# Mutating a nanobody against a mycobacterial DUF732 protein

The target is a DUF732 domain-containing protein from Mycobacterium.

Target sequence: MVVRDQTFVNQLSNIPGLTATDPATAAATGRAICKSLKNGGTRNESVQASVNGNSGFTPAQAAAGVNAAIGVYCPQYPH

Starting nanobody, numbered sequentially along the chain: EVQLVESGGGLVQPGGSLRLSCTASGMSVSSFVMGWYRQAPGNQRELAATITSNGSTRYADSVKGRFTISRDKNTVYLQMNSLKPEDTAVYYCHLYRIDKNFLLTEYWGQGTQVTVSS

Co-folded model of the target and the binder:
Amino acid sequence: MVVRDQTFVNQLSNIPGLTATDPATAAATGRAICKSLKNGGTRNESVQASVNGNSGFTPAQAAAGVNAAIGVYCPQYPH
Amino acid sequence: EVQLVESGGGLVQPGGSLRLSCTASGMSVSSFVMGWYRQAPGNQRELAATITSNGSTRYADSVKGRFTISRDKNTVYLQMNSLKPEDTAVYYCHLYRIDKNFLLTEYWGQGTQVTVSS
């Protein structure tokens, strides 16, 4: 619906091995990553949470997804 | 249904210690990142400490050396030593996980008040 959400979901679809079966939920996750960074979280913690929660989800896939979220929703943070 | 039960808050004098605990029930949380955030009146909620499922820890600069986060099964702890008035806040436990469908699962505790005052 929101233009930035569409952009993010499109970027996710280009990452091999990521399956964003619910686009609205994936966008909400991307927004939540940025909220975490504003509250003092780090990109590394978001990547670790993604890897630890799923077998077959590589650190590279997780990093790509997190970087896409940062680039779309809060580009002031390193990505 | 997942429930988070926080305990250990209260009133303490400067230099004192408190130990917060947060226990999840209703599911295993072994794959979650667990942590403690805090919010003083008029401020944004900020990270105090996190611990990953494999035991790696991270602390806000303002609490390093004084706070220790640990986890055991479904419980996360925050040992707070050498407490200062500026540590006064509501402390929230936080659990989260992101899966390969880019689905965030997160839970927040209700908050427990920590007050450091003489």

All structures and effects on binding here are computed rather than measured, so they may be mistaken.

## Step 1: K100H + F102Y + L104S

Problem: What do these mutations in CDR3, the nanobody's third binding loop, do to the starting design, our template?

Solution: Computed binding goes down sharply. In the template, K100 pairs its backbone with target T19, F102 nestles among target F8, L12, A26, T29, I33 and G65, and L104 rests on target T29. The variant cannot be placed reliably, so the responsible mutation is unknown. The template changes only when a variant beats it.

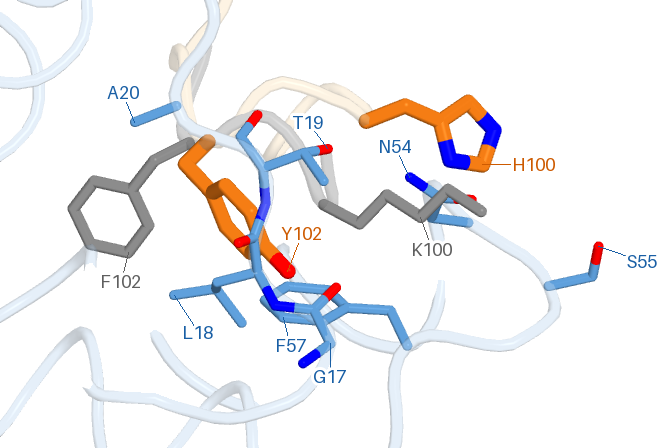
F102Y and K100H overlaid on the template's pose near target T19, N54 and F57, with old side chains gray, new ones orange and target residues blue. These views use one predicted model apiece and draw its polar contacts as dashes; the description keeps to bonds found in a majority of the models.

## Step 2: R58L + D99S

Problem: How does removing a charge from both CDR2 and CDR3 play out?

Solution: The modelled interface deteriorates. Binder R58 lies against target T42, while D99 only grazes target N54 and F57. Leucine may be a poor partner for the polar surface around that threonine, but the new contacts are too uncertain to tell.

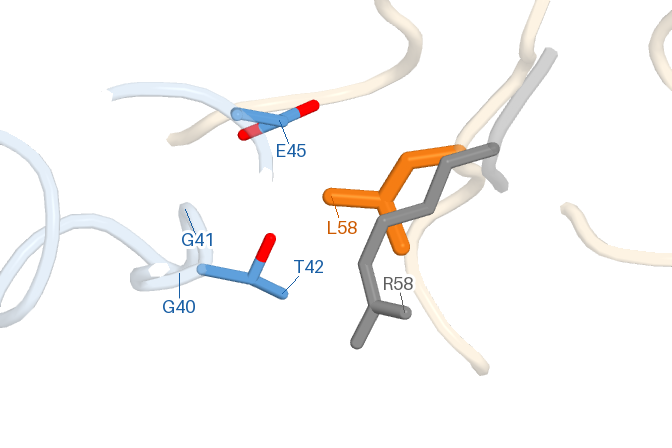
R58L beside target G40, G41, T42 and E45.

## Step 3: T52Q + K100Y + N101T

Problem: What comes of a longer polar residue in CDR2, with tyrosine and threonine in CDR3?

Solution: Computed binding stays about level. Binder Q52 touches target Q48 as threonine did, and Y100 keeps the backbone hydrogen bond to target T19, which needs no particular side chain. Binder T101 loses the asparagine's hydrogen bond to that same residue, so this bond is either dispensable or compensated.

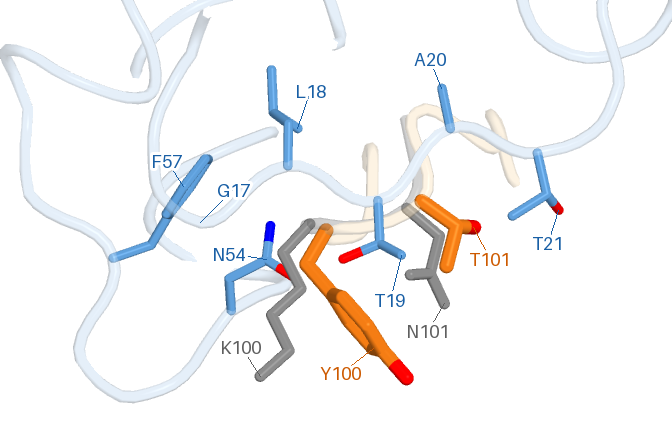
K100Y and N101T near target T19, A20 and N54.

## Step 4: Y96H + R97F + I98Q

Problem: What happens when three consecutive CDR3 residues change?

Solution: Computed binding goes down. Binder Y96 leans on target A49, which R97 only brushes, and I98 sits against target T29, I33 and S50. No dependable arrangement emerges for the variant, though polar glutamine plausibly fits less well where isoleucine supplied hydrocarbon surface.

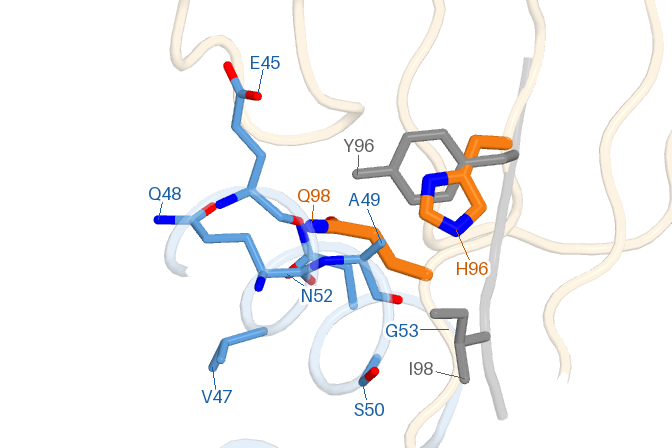
I98Q and Y96H overlaid on the template's pose near target E45, A49 and S50.

## Step 5: T52I + Y96E + L103P

Problem: How does the template respond to isoleucine in CDR2, plus an acid and a proline in CDR3?

Solution: The modelled interface deteriorates badly. The original residues touch target Q48, A49 and T25 respectively, and their replacements cannot be located with confidence. Glutamate might be repelled by target E45, and proline might distort the loop.

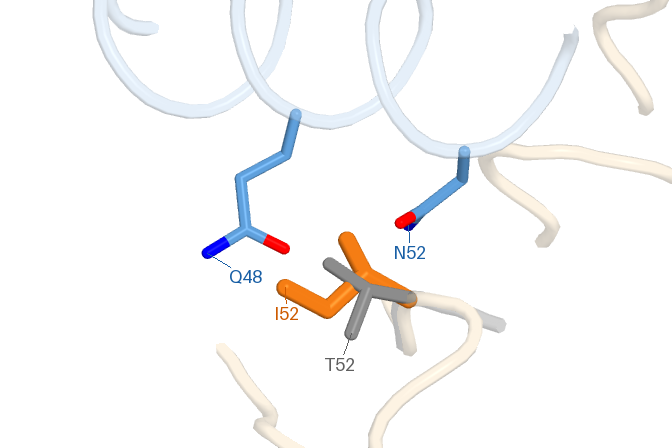
T52I overlaid on the template's pose beside target Q48 and N52.

## Step 6: L103I + L104I

Problem: Does it matter if two CDR3 leucines become their isomer, isoleucine?

Solution: It does, and computed binding goes down. Binder L103 covers target T25, while L104 meets target T29 through packing and a backbone hydrogen bond. The variant's position is unresolved. Isoleucine is similarly greasy but branches nearer the backbone, so shape is the likelier cause.

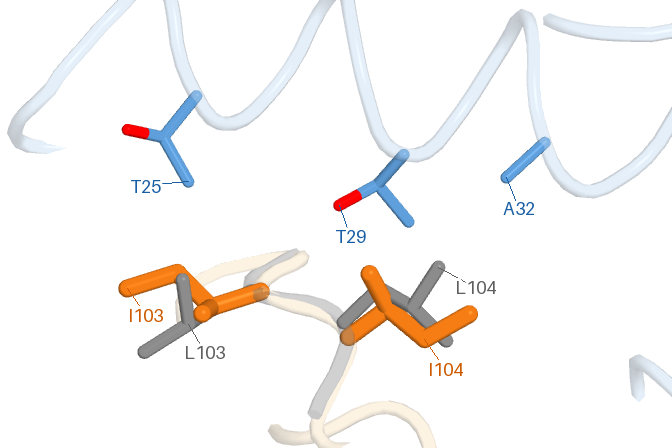
L103I and L104I with target T25, T29 and A32.

## Step 7: N54H + L104Y

Problem: What is the effect of a new aromatic ring in each of CDR2 and CDR3?

Solution: The modelled interface deteriorates. Binder N54 only skims target Q48 and N52, whereas L104 lies directly on target T29. That makes the bulky tyrosine a reasonable suspect, although no trustworthy model of the variant confirms it.

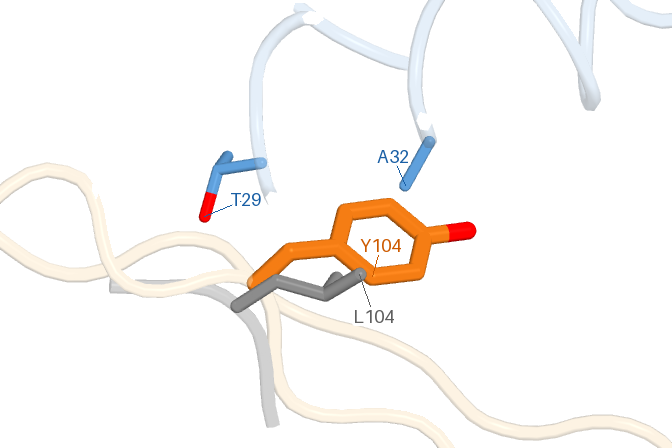
L104Y next to target T29 and A32.

## Step 8: I98N + F102L

Problem: Where do a polar residue at 98 and a smaller hydrophobic one at 102 take CDR3?

Solution: Computed binding goes down steeply, and the binder has no clear placement. Both original residues touch target I33, and binder F102 also reaches target F8 and L12. Leucine may underfill this hydrophobic pocket, while asparagine would put an amide at its edge.

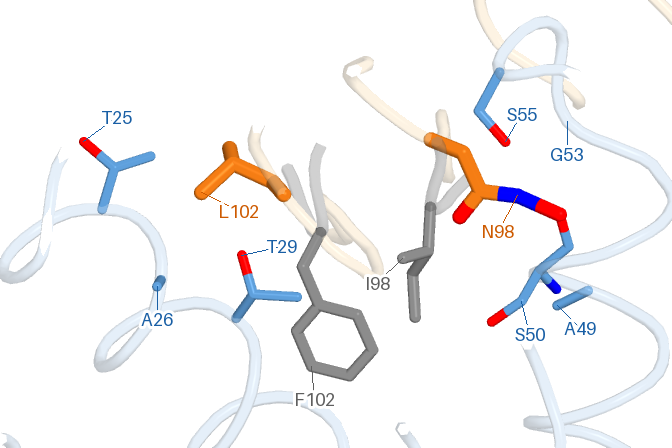
F102L and I98N near target A26, T29, A49 and S50.

## Step 9: S53R + I98D

Problem: What follows from a positive charge in CDR2 and a negative one in CDR3?

Solution: With this pair, the modelled interface deteriorates. Binder S53 hydrogen-bonds to target N52 in the template, a geometry that long arginine may not reproduce. Aspartate could also be costly to strip of water beside target I33. Both ideas are inferences, since the new contacts are undetermined.

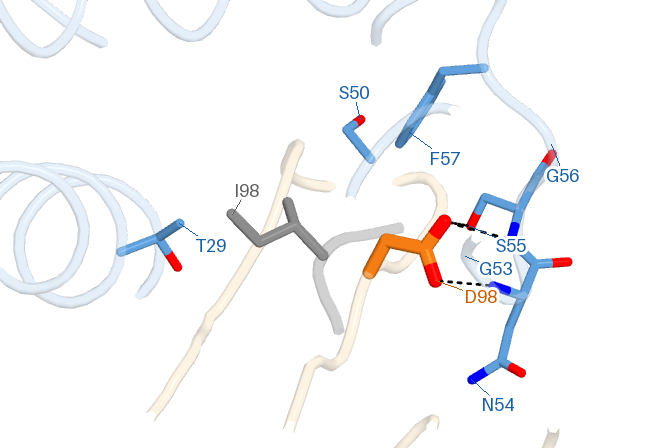
I98D among target T29, S50, G53 and N54.

## Step 10: I98T + N101Y + L103N

Problem: How does CDR3 fare when two hydrophobic residues turn polar and an asparagine turns aromatic?

Solution: Computed binding goes down. At stake are the packing of binder I98 on target I33, the hydrogen bond from N101 to target T19, and the contact of L103 with target T25. The prediction is too unsure to show which survive.

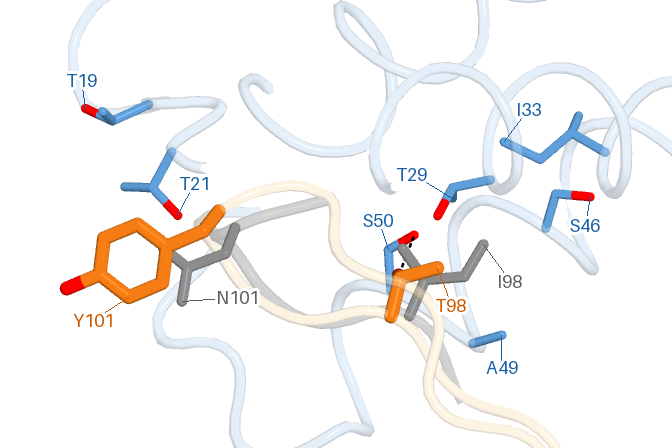
I98T and N101Y with target T19, T29, I33 and S50.

## Step 11: L103P + L104I

Problem: What if the CDR3 leucine pair becomes proline and isoleucine?

Solution: The modelled interface deteriorates, leaving no reliable picture of the contacts at target T25 and T29, where the leucines sat. Both replacements restrict the backbone, which may matter because binder F102 and L104 use theirs to hydrogen-bond to target T29.

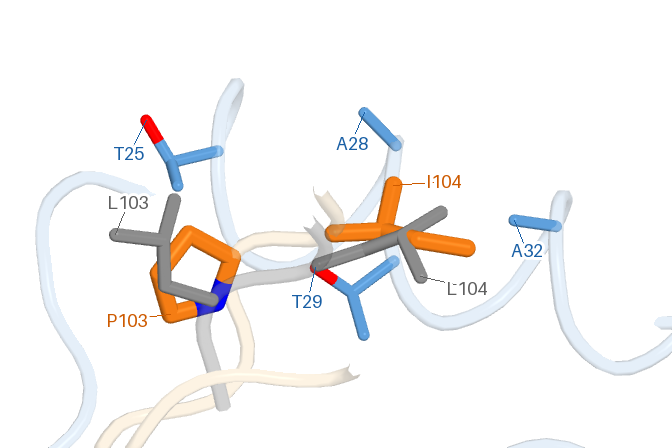
L103P and L104I beside target T25, A28, T29 and A32.

## Step 12: I98V + D99S

Problem: What does trimming two neighbouring CDR3 side chains do?

Solution: Computed binding goes down. Valine is one carbon smaller than isoleucine and may reach target T29, I33 and S50 less well, though the variant's fit is uncertain. D99S also features in the decline at step 2, so the aspartate could matter despite its faint contact.

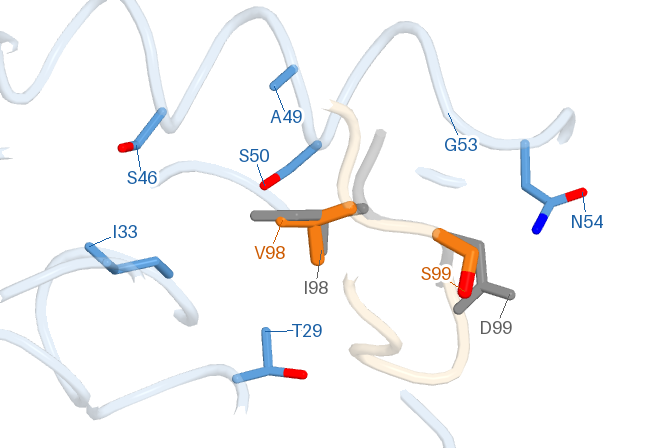
I98V and D99S near target T29, I33, S50 and N54.

## Step 13: Y96K + F102Y

Problem: How do a lysine at 96 and an extra hydroxyl at 102, both in CDR3, affect the design?

Solution: Computed binding goes up greatly, and this variant becomes the template. Binder Y102 keeps the phenylalanine's pocket, adds target L18 and hydrogen-bonds to the backbone of target G65 and V66. Binder K96 only brushes target S36 and A49, where tyrosine leaned on the latter.

The nanobody also shifts, so that its S31 and F32 bond to the backbone of target Q48 and its V33 meets target E45. Neither mutation can be credited alone, but tyrosine evidently can fit at 102, despite step 1.

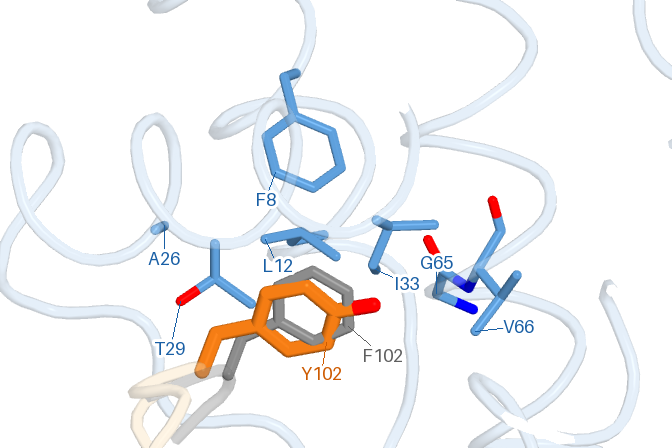
F102Y surrounded by target F8, L12, I33, G65 and V66.

## Step 14: V29Y + V33S

Problem: What happens when two CDR1 valines give way to tyrosine and serine?

Solution: The modelled interface deteriorates severely. Binder V29 has no lasting contact, but V33 sits against target E45, Q48 and A49. Small, polar serine may cover this helix poorly, or tyrosine may disturb the loop. Without a credible placement, both remain possible.

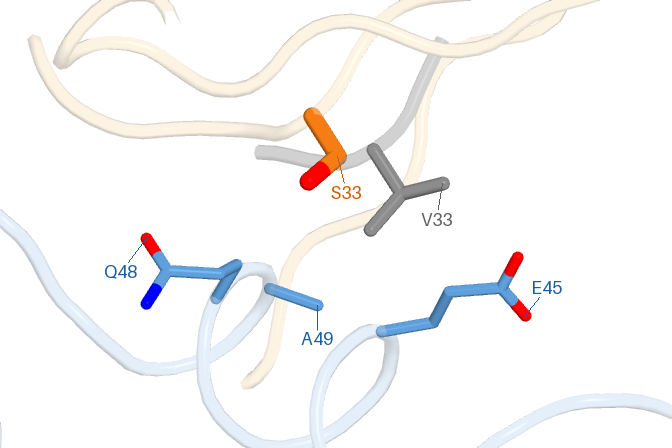
V33S facing target E45, Q48 and A49.

## Step 15: T52V + R58Q + L103R

Problem: What results from valine and glutamine in CDR2, with arginine in CDR3?

Solution: Computed binding goes down. Binder position 58 trades a salt bridge with target E45 for a hydrogen bond to target T42. V52 keeps target Q48 but loses target E45, and R103 still touches target T25. Binder S31, F32 and S53 all lose hydrogen bonds to target Q48, suggesting a looser hold on that helix.

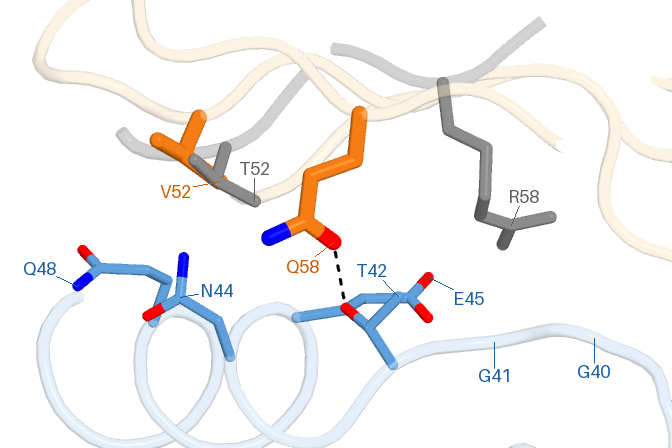
R58Q and T52V near target T42, E45 and Q48.

## Step 16: R58Q + K100R + Y102F

Problem: How does glutamine at 58 combine with arginine at 100 and a return to phenylalanine at 102?

Solution: The modelled interface improves, and all three mutations enter the template. Binder Q58 gives up the salt bridge with target E45, instead hydrogen-bonding to target N44 and touching target Q48. R100 retains the backbone pairing with target T19 and gains a backbone hydrogen bond to target N54. F102 fills the same pocket without the hydroxyl's bonds.

The nanobody shifts again, bringing its framework Y37 onto target G41 and E45, while its F32 bonds to target N52 in place of Q48. Since R58Q also appears in step 15, the gain seems to depend on the combination.

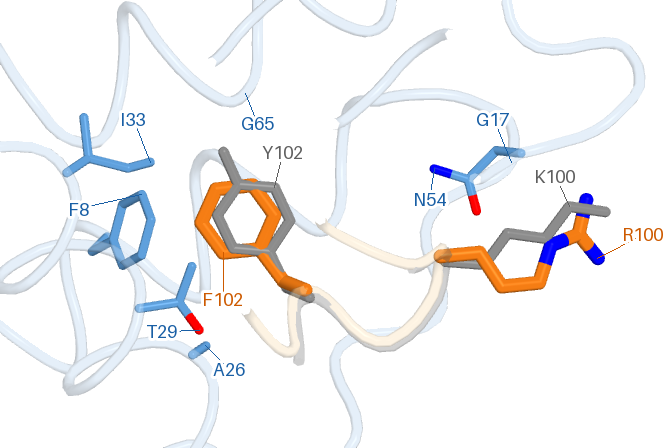
Y102F and K100R with target F8, T29, I33, N54 and G65.

## Step 17: T52V + L103R

Problem: How do these two mutations from step 15 behave on the new template?

Solution: Computed binding goes down a long way. The local contacts do not explain it, as binder V52 keeps target Q48 and adds E45, and R103 stays on target T25. The cost may lie in the framework, where Y37 loses its packing against target G41 and E45, and L47 its backbone bond to target G40.

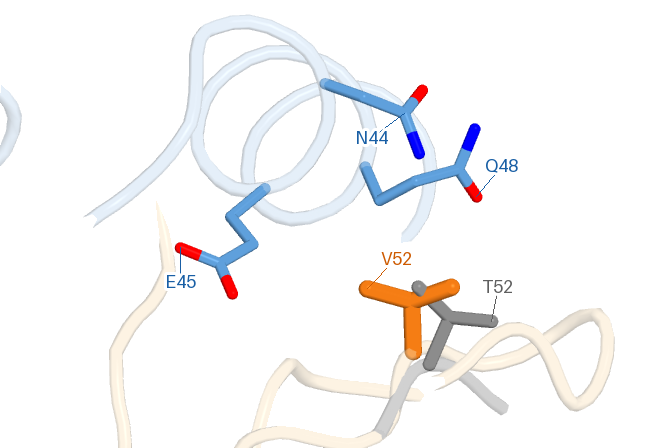
T52V near target N44, E45 and Q48, with the old binder overlaid on the new pose.

## Step 18: S53P + S56G

Problem: What if two CDR2 serines become rigid proline and flexible glycine?

Solution: The modelled interface holds roughly steady. Binder P53 rests on target N52 where serine hydrogen-bonded, and G56 drops a glancing contact with target Q48. Binder F32 and T50 also lose hydrogen bonds, while I98 gains contact with target T29, so packing may offset the polar losses.

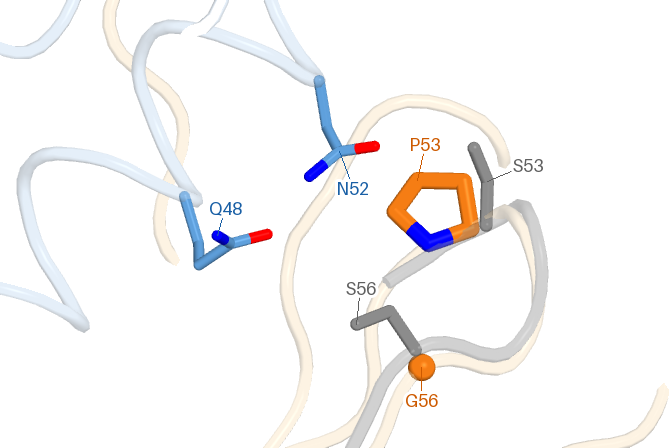
S53P and S56G beside target Q48 and N52.

## Step 19: Q58N + K96Y

Problem: What comes of shortening the amide at 58 and restoring tyrosine at 96?

Solution: The modelled interface deteriorates. In this template, binder K96 forms a salt bridge with target E45 and hydrogen-bonds to target S36 and S46, whereas tyrosine keeps only the contact with target A49. Binder N58 leaves target N44 and Q48 for G40, T42 and E45. Losing the lysine's polar network is a plausible cause, though the paired mutation prevents certainty.

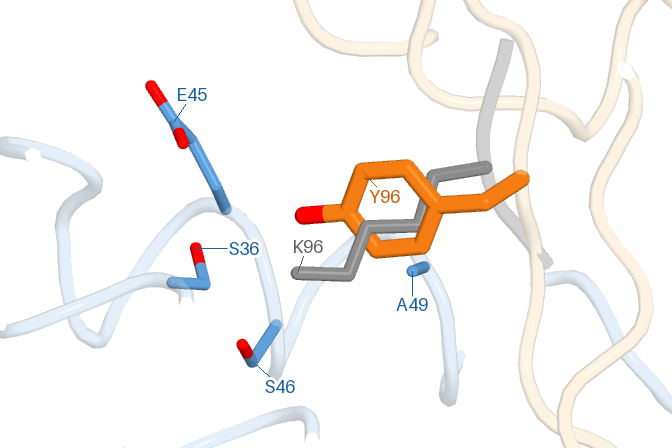
K96Y among target S36, E45, S46 and A49.

## The best design

The template from step 16 is the best overall. It differs from the start by R58Q + Y96K + K100R, and its computed binding is far higher.

Final sequence: EVQLVESGGGLVQPGGSLRLSCTASGMSVSSFVMGWYRQAPGNQRELAATITSNGSTQYADSVKGRFTISRDKNTVYLQMNSLKPEDTAVYYCHLKRIDRNFLLTEYWGQGTQVTVSS

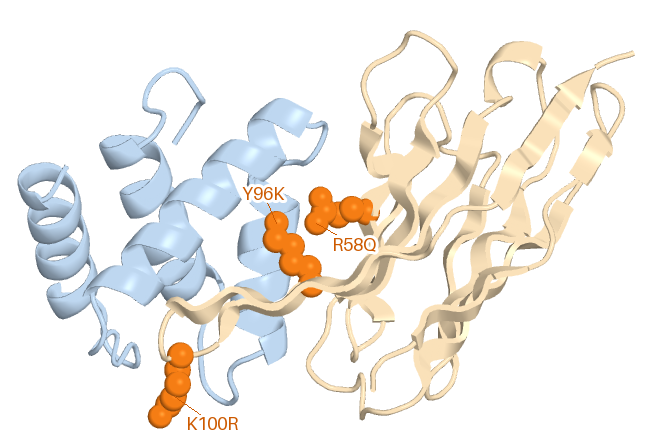
The final complex, with the target pale blue, the binder pale orange and the side chains of R58Q, Y96K and K100R as orange spheres.

## What this target wants from a binder

The predictions favor an aromatic ring at binder position 102, in the pocket lined by target F8, L12, L18 and I33. Both phenylalanine and tyrosine appear in improved designs. Nearby, they favor isoleucine at 98 and leucines at 103 and 104. Position 100 pairs with target T19 through its backbone and accepts lysine, tyrosine or arginine.

Along the target helix from N44 to G53, the favored binder offers lysine at 96 and framework Y37 to target E45, glutamine at 58 to target N44, and compact V33 and T52 to target Q48.

The predictions argue against replacing binder I98, L103 or L104, even conservatively, and against leucine at 102, serine at 33, an acid at 96, or valine or isoleucine at 52. Each warning comes from mutations made in groups, so it applies most firmly to those combinations.